An arginine on a loop of the target, with an aspartate from the binder paired against it, marks one end of this binding site. The target is a head decoration protein from Streptomycetaceae, or possibly one domain of it, and the binder is a 73-residue minibinder.

Target sequence: MRDRTLHHLERSGLSIQPYTTSVTVTANRDWLASRHGTDSTETITLDLTNLTKNTHYLEPTAGQPHGYVRSGVPVGRIAASGLYGAYDPAAKDGREVLAGLVYAEAPFTPGTTKVPAALFWHGTVNTAKIPGGIDPAKIAPSPAGAQIRFLGAVSA

Starting binder: DNLSFTFDIGEFLANGGDEAIFRRAVRRYRRRIRREERARGFSDEEREDIRIIEAQIRNLRAFLRQLAEEARQ

A model of the two together, with the target as the first chain:
Amino acid sequence: MRDRTLHHLERSGLSIQPYTTSVTVTANRDWLASRHGTDSTETITLDLTNLTKNTHYLEPTAGQPHGYVRSGVPVGRIAASGLYGAYDPAAKDGREVLAGLVYAEAPFTPGTTKVPAALFWHGTVNTAKIPGGIDPAKIAPSPAGAQIRFLGAVSA
Amino acid sequence: DNLSFTFDIGEFLANGGDEAIFRRAVRRYRRRIRREERARGFSDEEREDIRIIEAQIRNLRAFLRQLAEEARQ
């Protein structure tokens, strides 16, 4: 008789073999230039289908049966769903407004598209360390947008 | 010392996804961090490391709840 738990593990890419599936949480914050705003993050839900593999998130590996969204990913709020996807200044669905950066790594299993996360919406950042990059000159001001100061080499 | 948090997801699932297992692990972590701070103090960088690790622990809790709920269906 197949256990529901075992069935889900097999579908998510988890092995049914008896070995440890541990996760180690470390500080991944190279993009963060100061502590300002780190205690004021908002809870959001990410739409993984609107993020880019290897740029914004990493898939599970043999030693880590879950993927994770990288710390520092720039996001915007999708008006139709209220979920957050990759910031895109050319979008027309709300993601053209920079809402903020993903504060801490957010884990997920394959097949999961809604991922809880914390939004860093004001403070100071190291621009060169942002996953996927960002051009601060293209960020349109918005009352609903992030209040972030971008440090580092932003000009060519 | 290393300020990281480690959690055995396999053990969690093998025990029916009991959140009490996670809460106990977080409590042990926080006790270790408090002991270390009392013994040596932390730099500003280490305090920020702990702050973001705590945010990641909250993300992990939400993830584990979802994983356990899926396992019960």

The binder's first strand pairs with the target's strand at Val23 and Val25. Its third helix runs from the target's Arg29, past Tyr103, to Pro107 and Thr109. All structures and binding changes here are computed, and none has been checked by measurement. Each mutant is compared with the parent sequence, meaning the best design up to that point.

## Mutant 1: I53L

The binder's Ile53, on the third helix, rests against the target's Val25, Thr26 and Ala27. Against this target, I53L makes for a worse predicted binder. Leucine keeps the first two contacts but loses Ala27, and the binder's Ile52 slips off the target's Ala104. The two side chains are equal in size, so branching probably matters here.

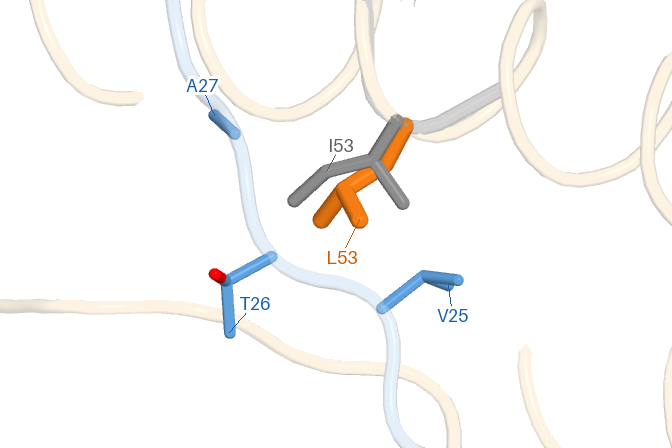
I53L beside Val25, Thr26 and Ala27, with the old side chain in gray, the new one in orange and target residues in blue. Dashes in these pictures mark polar contacts in a single prediction; the discussion ignores those that don't recur across predictions.

## Mutant 2: I52W

Ile52 of the binder sits among the target's Ala27, Arg29, Tyr103 and Ala104. I52W is predicted to bind more loosely than the parent sequence. Tryptophan keeps those partners and adds Asn28, Trp31 and Ser71, but the binder's Ile53 loses the target's Ala27. The large ring may gain its reach at the expense of the helix's fit.

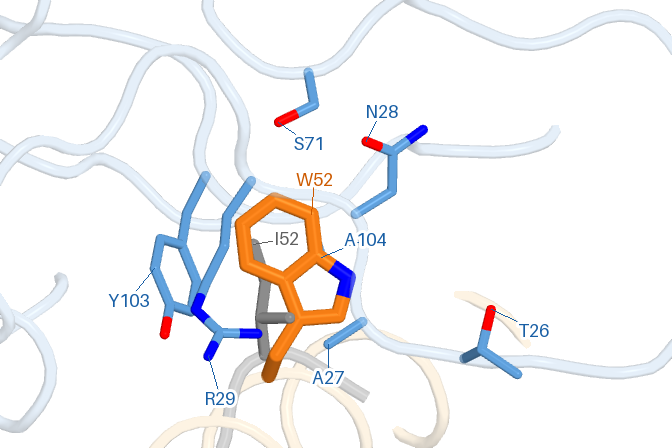
I52W among the target's Ala27, Asn28, Arg29, Ser71, Tyr103 and Ala104.

## Mutant 3: T6L

In the paired strand, the binder's Thr6 hydrogen-bonds to the target's Thr24. With T6L included, the binder is expected to fall far behind the parent sequence. The mutant has no reliable modelled pose, so its contacts are unknown. Leucine lacks threonine's hydroxyl and its strand-favoring branch next to the backbone, and either loss could undermine the pairing.

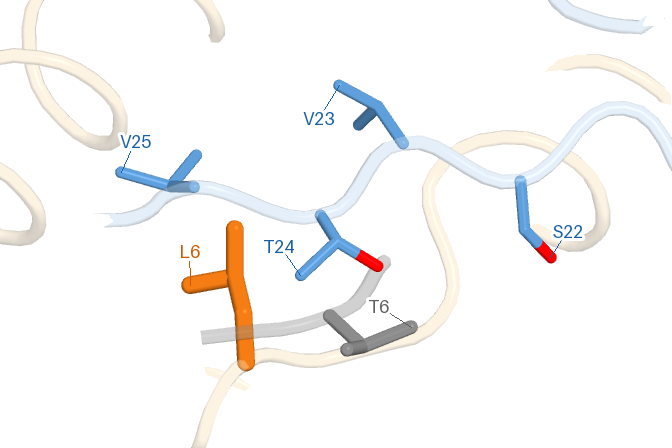
T6L, overlaid on the parent's pose, beside target residues Ser22 to Val25.

## Mutant 4: I53A and L60M

The binder's Ile53 covers the target's Val25 to Ala27, while its Leu60 touches the target's Val23. The computed effect of I53A with L60M is strongly negative for binding. Met60 still reaches Val23, but Ala53 makes no consistent contact, and the binder's Phe5, Ile52 and Asn59 each lose some packing. A gap left by alanine is a plausible cause, though the substitutions are not tested separately.

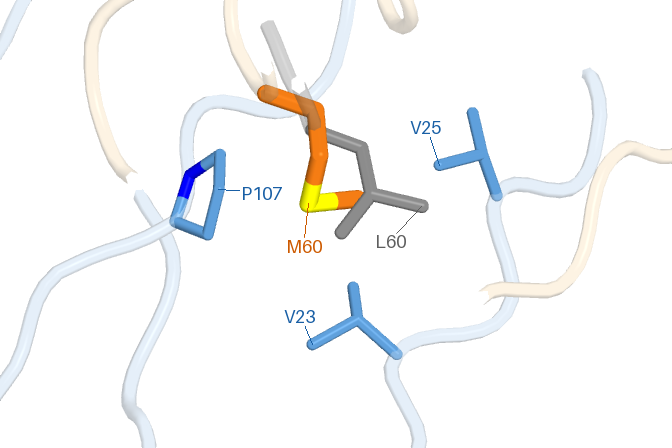
L60M near the target's Val23, Val25 and Pro107.

## Mutant 5: I9M

Just past the strand, the binder's Ile9 leans on the target's Val23 and forms a backbone hydrogen bond with Thr21. Adding I9M is predicted to weaken binding. Methionine keeps Val23 and reaches the target's Tyr19, but the backbone bond disappears, as does the contact between the binder's Leu60 and Val23. Compact isoleucine may hold this junction in place better.

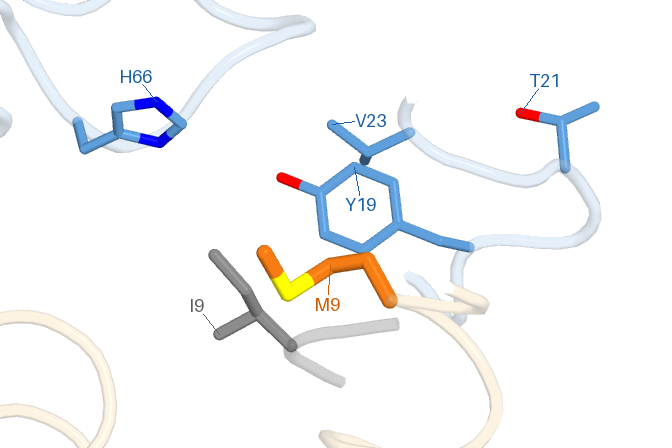
I9M with the target's Tyr19, Thr21, Val23 and His66.

## Mutant 6: F63M

Late in the third helix, the binder's Phe63 lies against the target's His66, Pro107, Phe108 and Thr109. F63M makes for a better predicted binder and becomes the parent sequence. Methionine keeps the same partners, and the binder's Leu60 now reaches Pro107. A flexible chain may let the helix settle more comfortably than a rigid ring does.

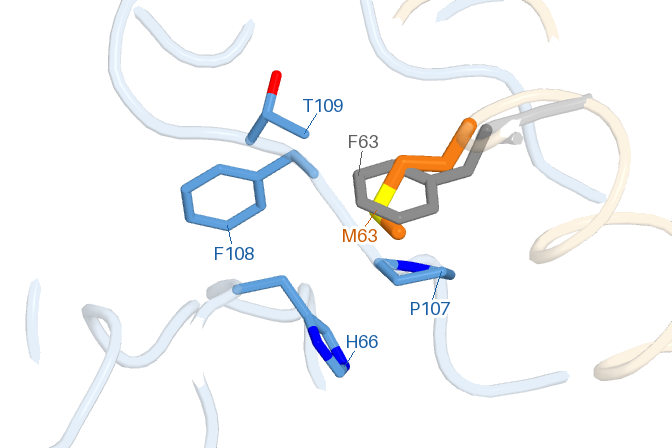
F63M against the target's His66, Pro107, Phe108 and Thr109.

## Mutant 7: E45D and Q56G

The binder's Glu45 hydrogen-bonds through its backbone to the target's Arg29. Its Gln56 packs against the target's Val25, Ala104 and Glu105 and bonds to the Thr26 backbone. In the model, E45D with Q56G binds more tightly than the parent sequence, and both are carried forward.

Asp45 adds packing and a salt bridge with Arg29, while the binder's Asp44 pairs with the target's Arg35. Gly56 only grazes glutamine's former packing partners. Better charge pairing or relief of crowding could explain the gain, and this mutant alone cannot separate them.

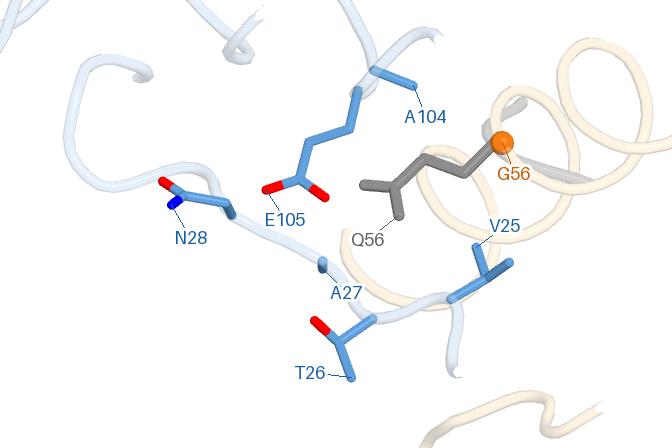
Q56G beside the target's Val25 to Asn28, Ala104 and Glu105.

## Mutant 8: N59L

Asn59 of the binder hydrogen-bonds to the backbone of the target's Glu105 and touches Ala106. With N59L, predicted binding tracks the parent sequence closely, and the substitution is not kept. Leucine gives up the hydrogen bond and packs against Ala106, Pro116 and Ala117. In this background, the extra nonpolar contact may roughly pay for the lost bond.

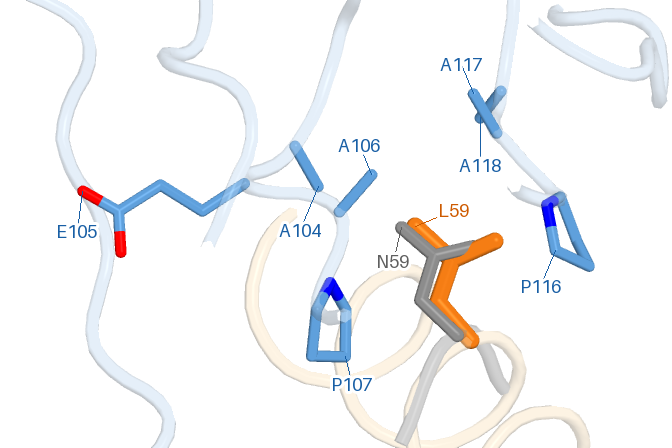
N59L near the target's Glu105, Ala106, Pro116 and Ala117.

## Mutant 9: A55L and L67S

The binder's Ala55 touches the target's Tyr103, and its Leu67 touches Thr109. The computed outcome for A55L with L67S is a large loss of binding. Leu55 finds no partner beyond Tyr103, Ser67 scarcely reaches Thr109, and the binder's Arg51 loses the target's Thr38 and Asp39. Added bulk at 55, lost packing at 67, or both may be responsible.

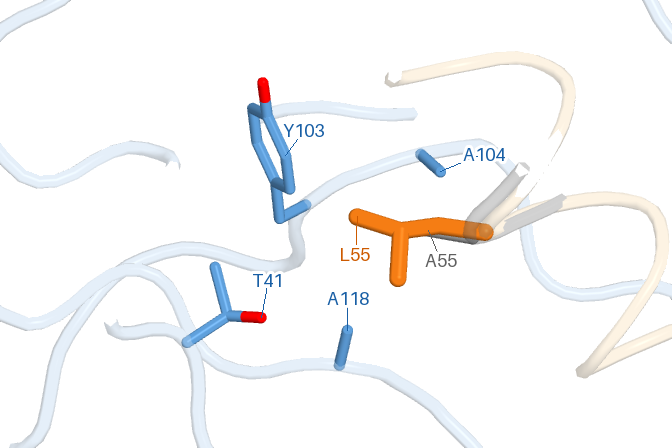
A55L with the target's Thr41, Tyr103, Ala104 and Ala118.

## Mutant 10: M63R

The binder's Met63 contacts the target's His66, Pro107, Phe108 and Thr109. Adding M63R is expected to tighten binding, and this mutant becomes the parent sequence. Arginine leaves His66 and Pro107, packs against Phe108 and Thr112, and hydrogen-bonds to Thr109 and Thr112. It is flexible like methionine, and its polar tip probably suits these loop threonines. Farther away, the binder's Glu48 gains a salt bridge with the target's Arg35.

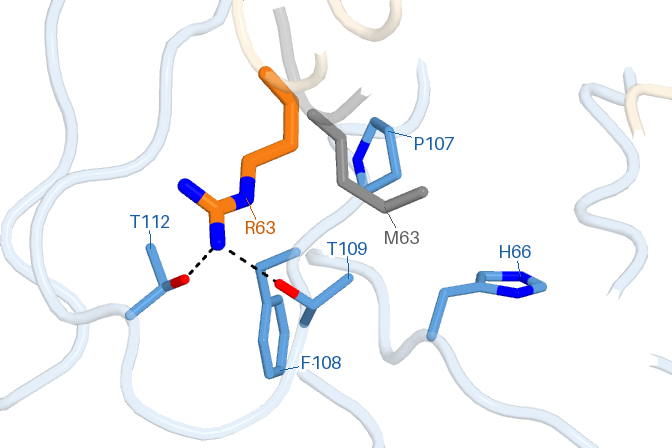
M63R among the target's His66, Pro107, Phe108, Thr109 and Thr112.

## Mutant 11: N59L with Arg63

In the new parent, the binder's Asn59 bonds to the backbones of the target's Ala104 and Glu105 and touches Ala106 and Ala117. This time N59L makes for a far worse predicted binder. Leucine again packs against Ala106, Pro116 and Ala117, and the binder's Glu48 loses its salt bridge with the target's Arg35.

Asparagine has more to lose here, having gained the Ala104 bond and already touching Ala117, which may explain the difference. A substitution that looks neutral in one background can be costly in another.

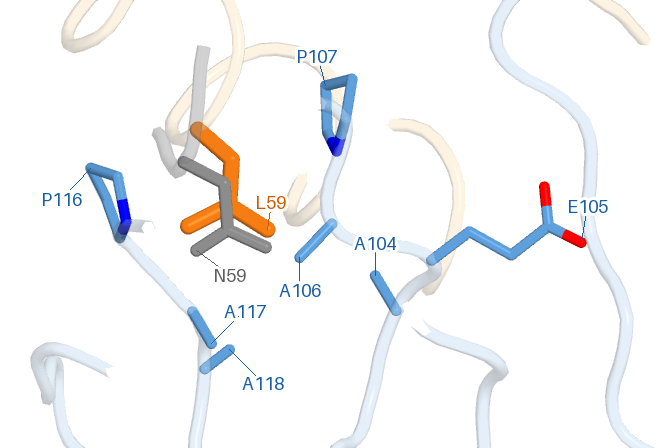
N59L beside the target's Ala104 to Pro107, Pro116 and Ala117.

## Mutant 12: S4D and D8V

At either end of the binder's strand, Ser4 touches the target's Thr26 and Asp8 hydrogen-bonds to Thr21. S4D with D8V is predicted to bind far more loosely than the parent sequence, and no dependable pose emerges. Valine cannot make aspartate's side-chain bond, and a new charge at 4 may suit Thr26 poorly, but neither explanation is tested alone.

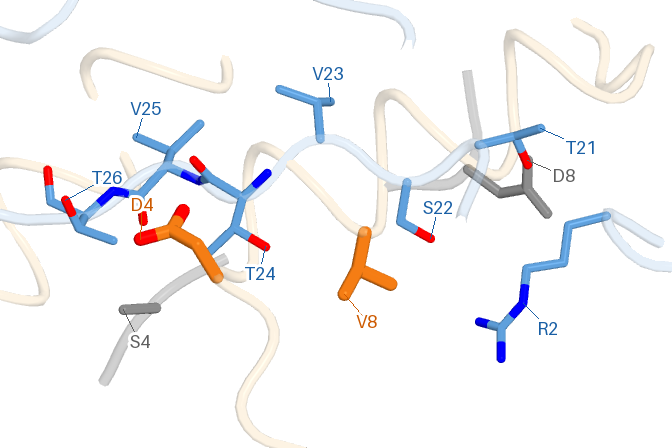
S4D and D8V, overlaid on the parent's pose, along target residues Thr21 to Thr26.

## Mutant 13: I57V

The binder's Ile57 only brushes the target's Val25. With I57V, the binder is expected to perform about as well as the parent sequence, which stays in place. Valine is just as marginal a contact, so the missing methyl group probably did little at the interface.

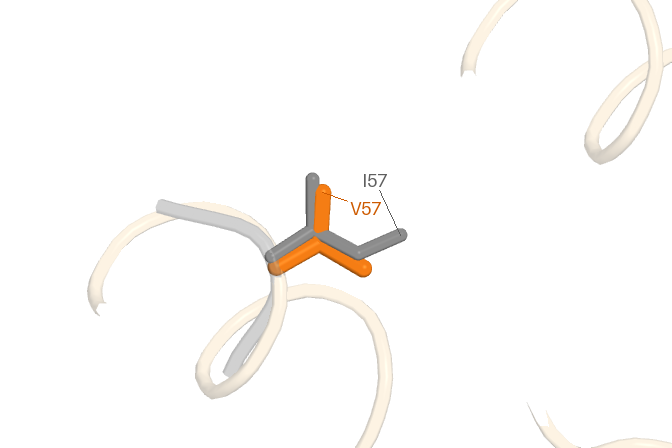
I57V, with no target residue near enough to be drawn.

## Mutant 14: G56Q

Gly56 of the binder makes only glancing contact with the target's Val25, Ala104 and Glu105. Restoring glutamine with G56Q has a strongly negative computed effect on binding, and the mutant has no trustworthy pose. This isolates one substitution from Mutant 7 and shows that glycine matters in the current background. The helix probably sits too close to the target here for a long side chain to fit comfortably.

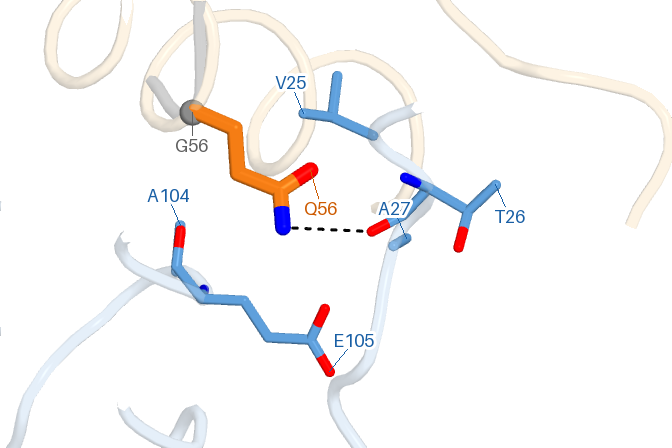
G56Q next to the target's Val25, Thr26, Ala27, Ala104 and Glu105.

## Mutant 15: D45G

The binder's Asp45 holds the target's Arg29 with a salt bridge and a backbone hydrogen bond. Adding D45G should leave predicted binding about the same, and it is not carried forward. Glycine keeps the backbone bond but loses the salt bridge, and the binder's Glu48 loses its bridge to the target's Arg35. These charge pairs seem to contribute little, which points to Q56G as the main source of the gain in Mutant 7.

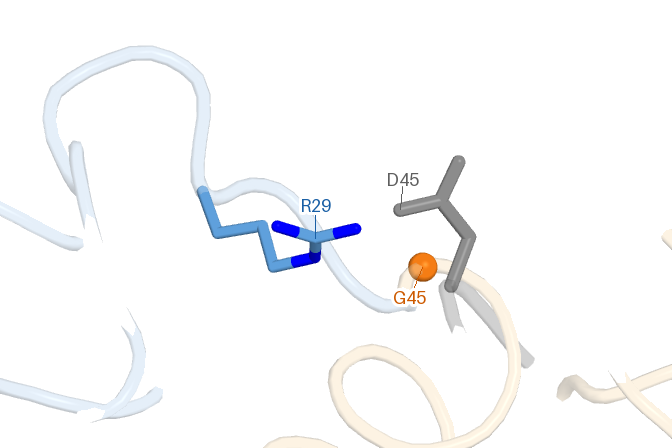
D45G beside the target's Arg29.

## Mutant 16: Q66K and L67I

The binder's Gln66 bonds to the backbone of the target's Lys114 and touches Pro116, while its Leu67 rests on Thr109. Q66K with L67I makes for a much worse predicted binder, whose position on the target is uncertain. Lysine would put a positive charge near Lys114, and isoleucine is less suited to a helix than leucine. Either could contribute.

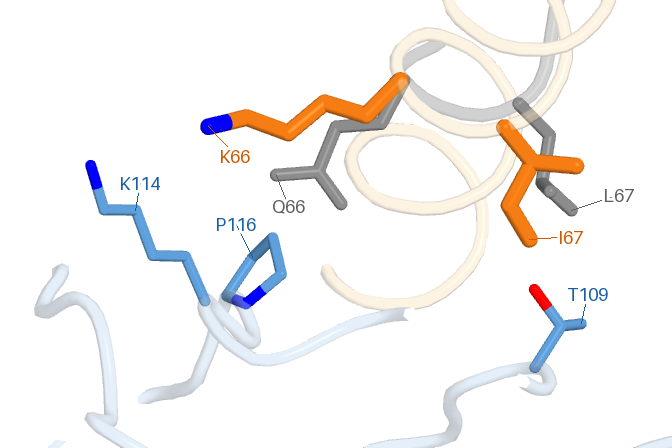
Q66K and L67I, overlaid on the parent's pose, near the target's Thr109, Lys114 and Pro116.

## Mutant 17: E48D and A62P

The binder's Glu48 packs against the target's Arg29 and Arg35, forming a salt bridge with the latter, and its Ala62 touches Pro116. E48D with A62P is modelled as far looser than the parent sequence. Asp48 keeps the bridge but loses its packing on Arg35, and Pro62 still meets Pro116.

Nearby, the binder's Asn59 loses its bond to the target's Glu105, and its Leu60 leaves Pro107. That pattern would fit proline distorting the helix, though E48D may share the cost.

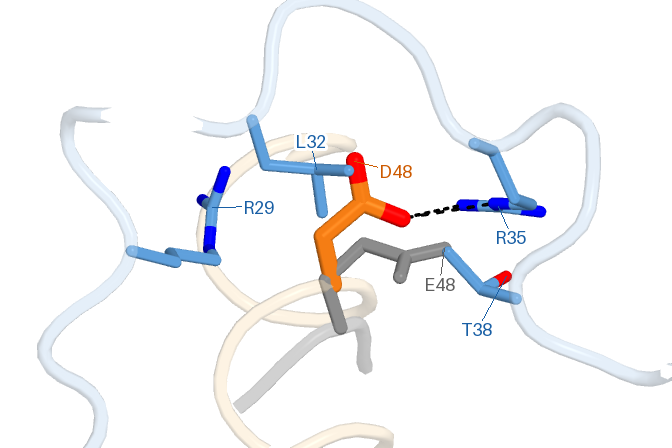
E48D with the target's Arg29, Leu32, Arg35 and Thr38.

## Mutant 18: E48K and R51Q

The binder's Glu48 lies against the target's Arg29 and pairs with Arg35, while its Arg51 sits close to Arg35's like charge. With E48K and R51Q included, the binder is predicted to underperform the parent sequence by a wide margin. Gln51 removes that like-charge pairing and bonds to the target's Thr38. Lys48 bonds to the target's Ala33 backbone, but loses the salt bridge and brings positive charge near Arg29. Repulsion is a likely cause, although neither substitution is isolated.

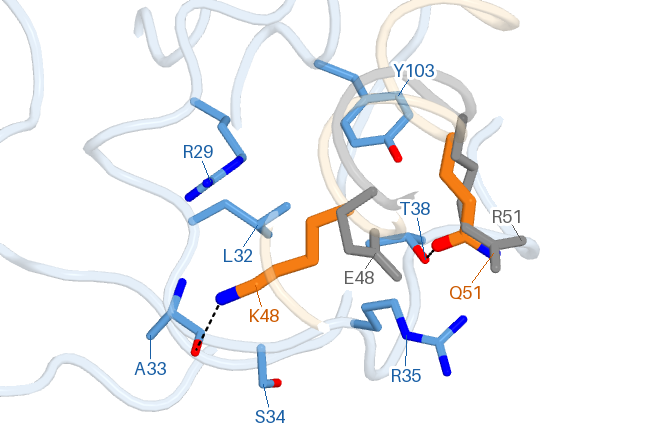
E48K and R51Q near the target's Arg29, Ala33, Arg35 and Thr38.

## What this target wants

The best design overall is Mutant 10. It carries E45D, Q56G and F63R relative to the start and is predicted to bind far better, with a confidently modelled interface.

Final binder: DNLSFTFDIGEFLANGGDEAIFRRAVRRYRRRIRREERARGFSDDEREDIRIIEAGIRNLRARLRQLAEEARQ

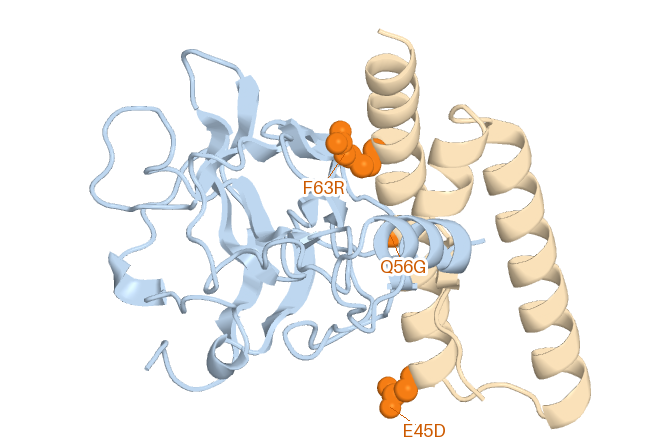
The final complex, with the target in pale blue, the binder in pale orange and the side chains that differ from the start as orange spheres.

The predictions favor an intact strand pairing, in which binder residues 5 to 10 run along the target's Thr21 to Val25. That means keeping Thr6 to bond with the target's Thr24, isoleucine at 9, and probably Ser4 and Asp8 on the flanks.

On the binder's third helix, they favor isoleucines at 52 and 53 over the target's Ala27, glycine at 56, and asparagine at 59 to bond with the backbone of the target's Ala104 and Glu105. Position 63 does best with a flexible side chain, especially an arginine that reaches the target's Thr109 and Thr112. Binder positions 45 and 57 tolerate the smaller residues tried.

Evidence from paired substitutions is less certain, but supports keeping the binder's Glu48, Ala55, Ala62, Gln66 and Leu67. The predictions argue against extra bulk in the middle of the interface, leucine in place of a hydrogen-bonding side chain, and probably against proline within the helix or new positive charge facing the target's Arg29 and Arg35.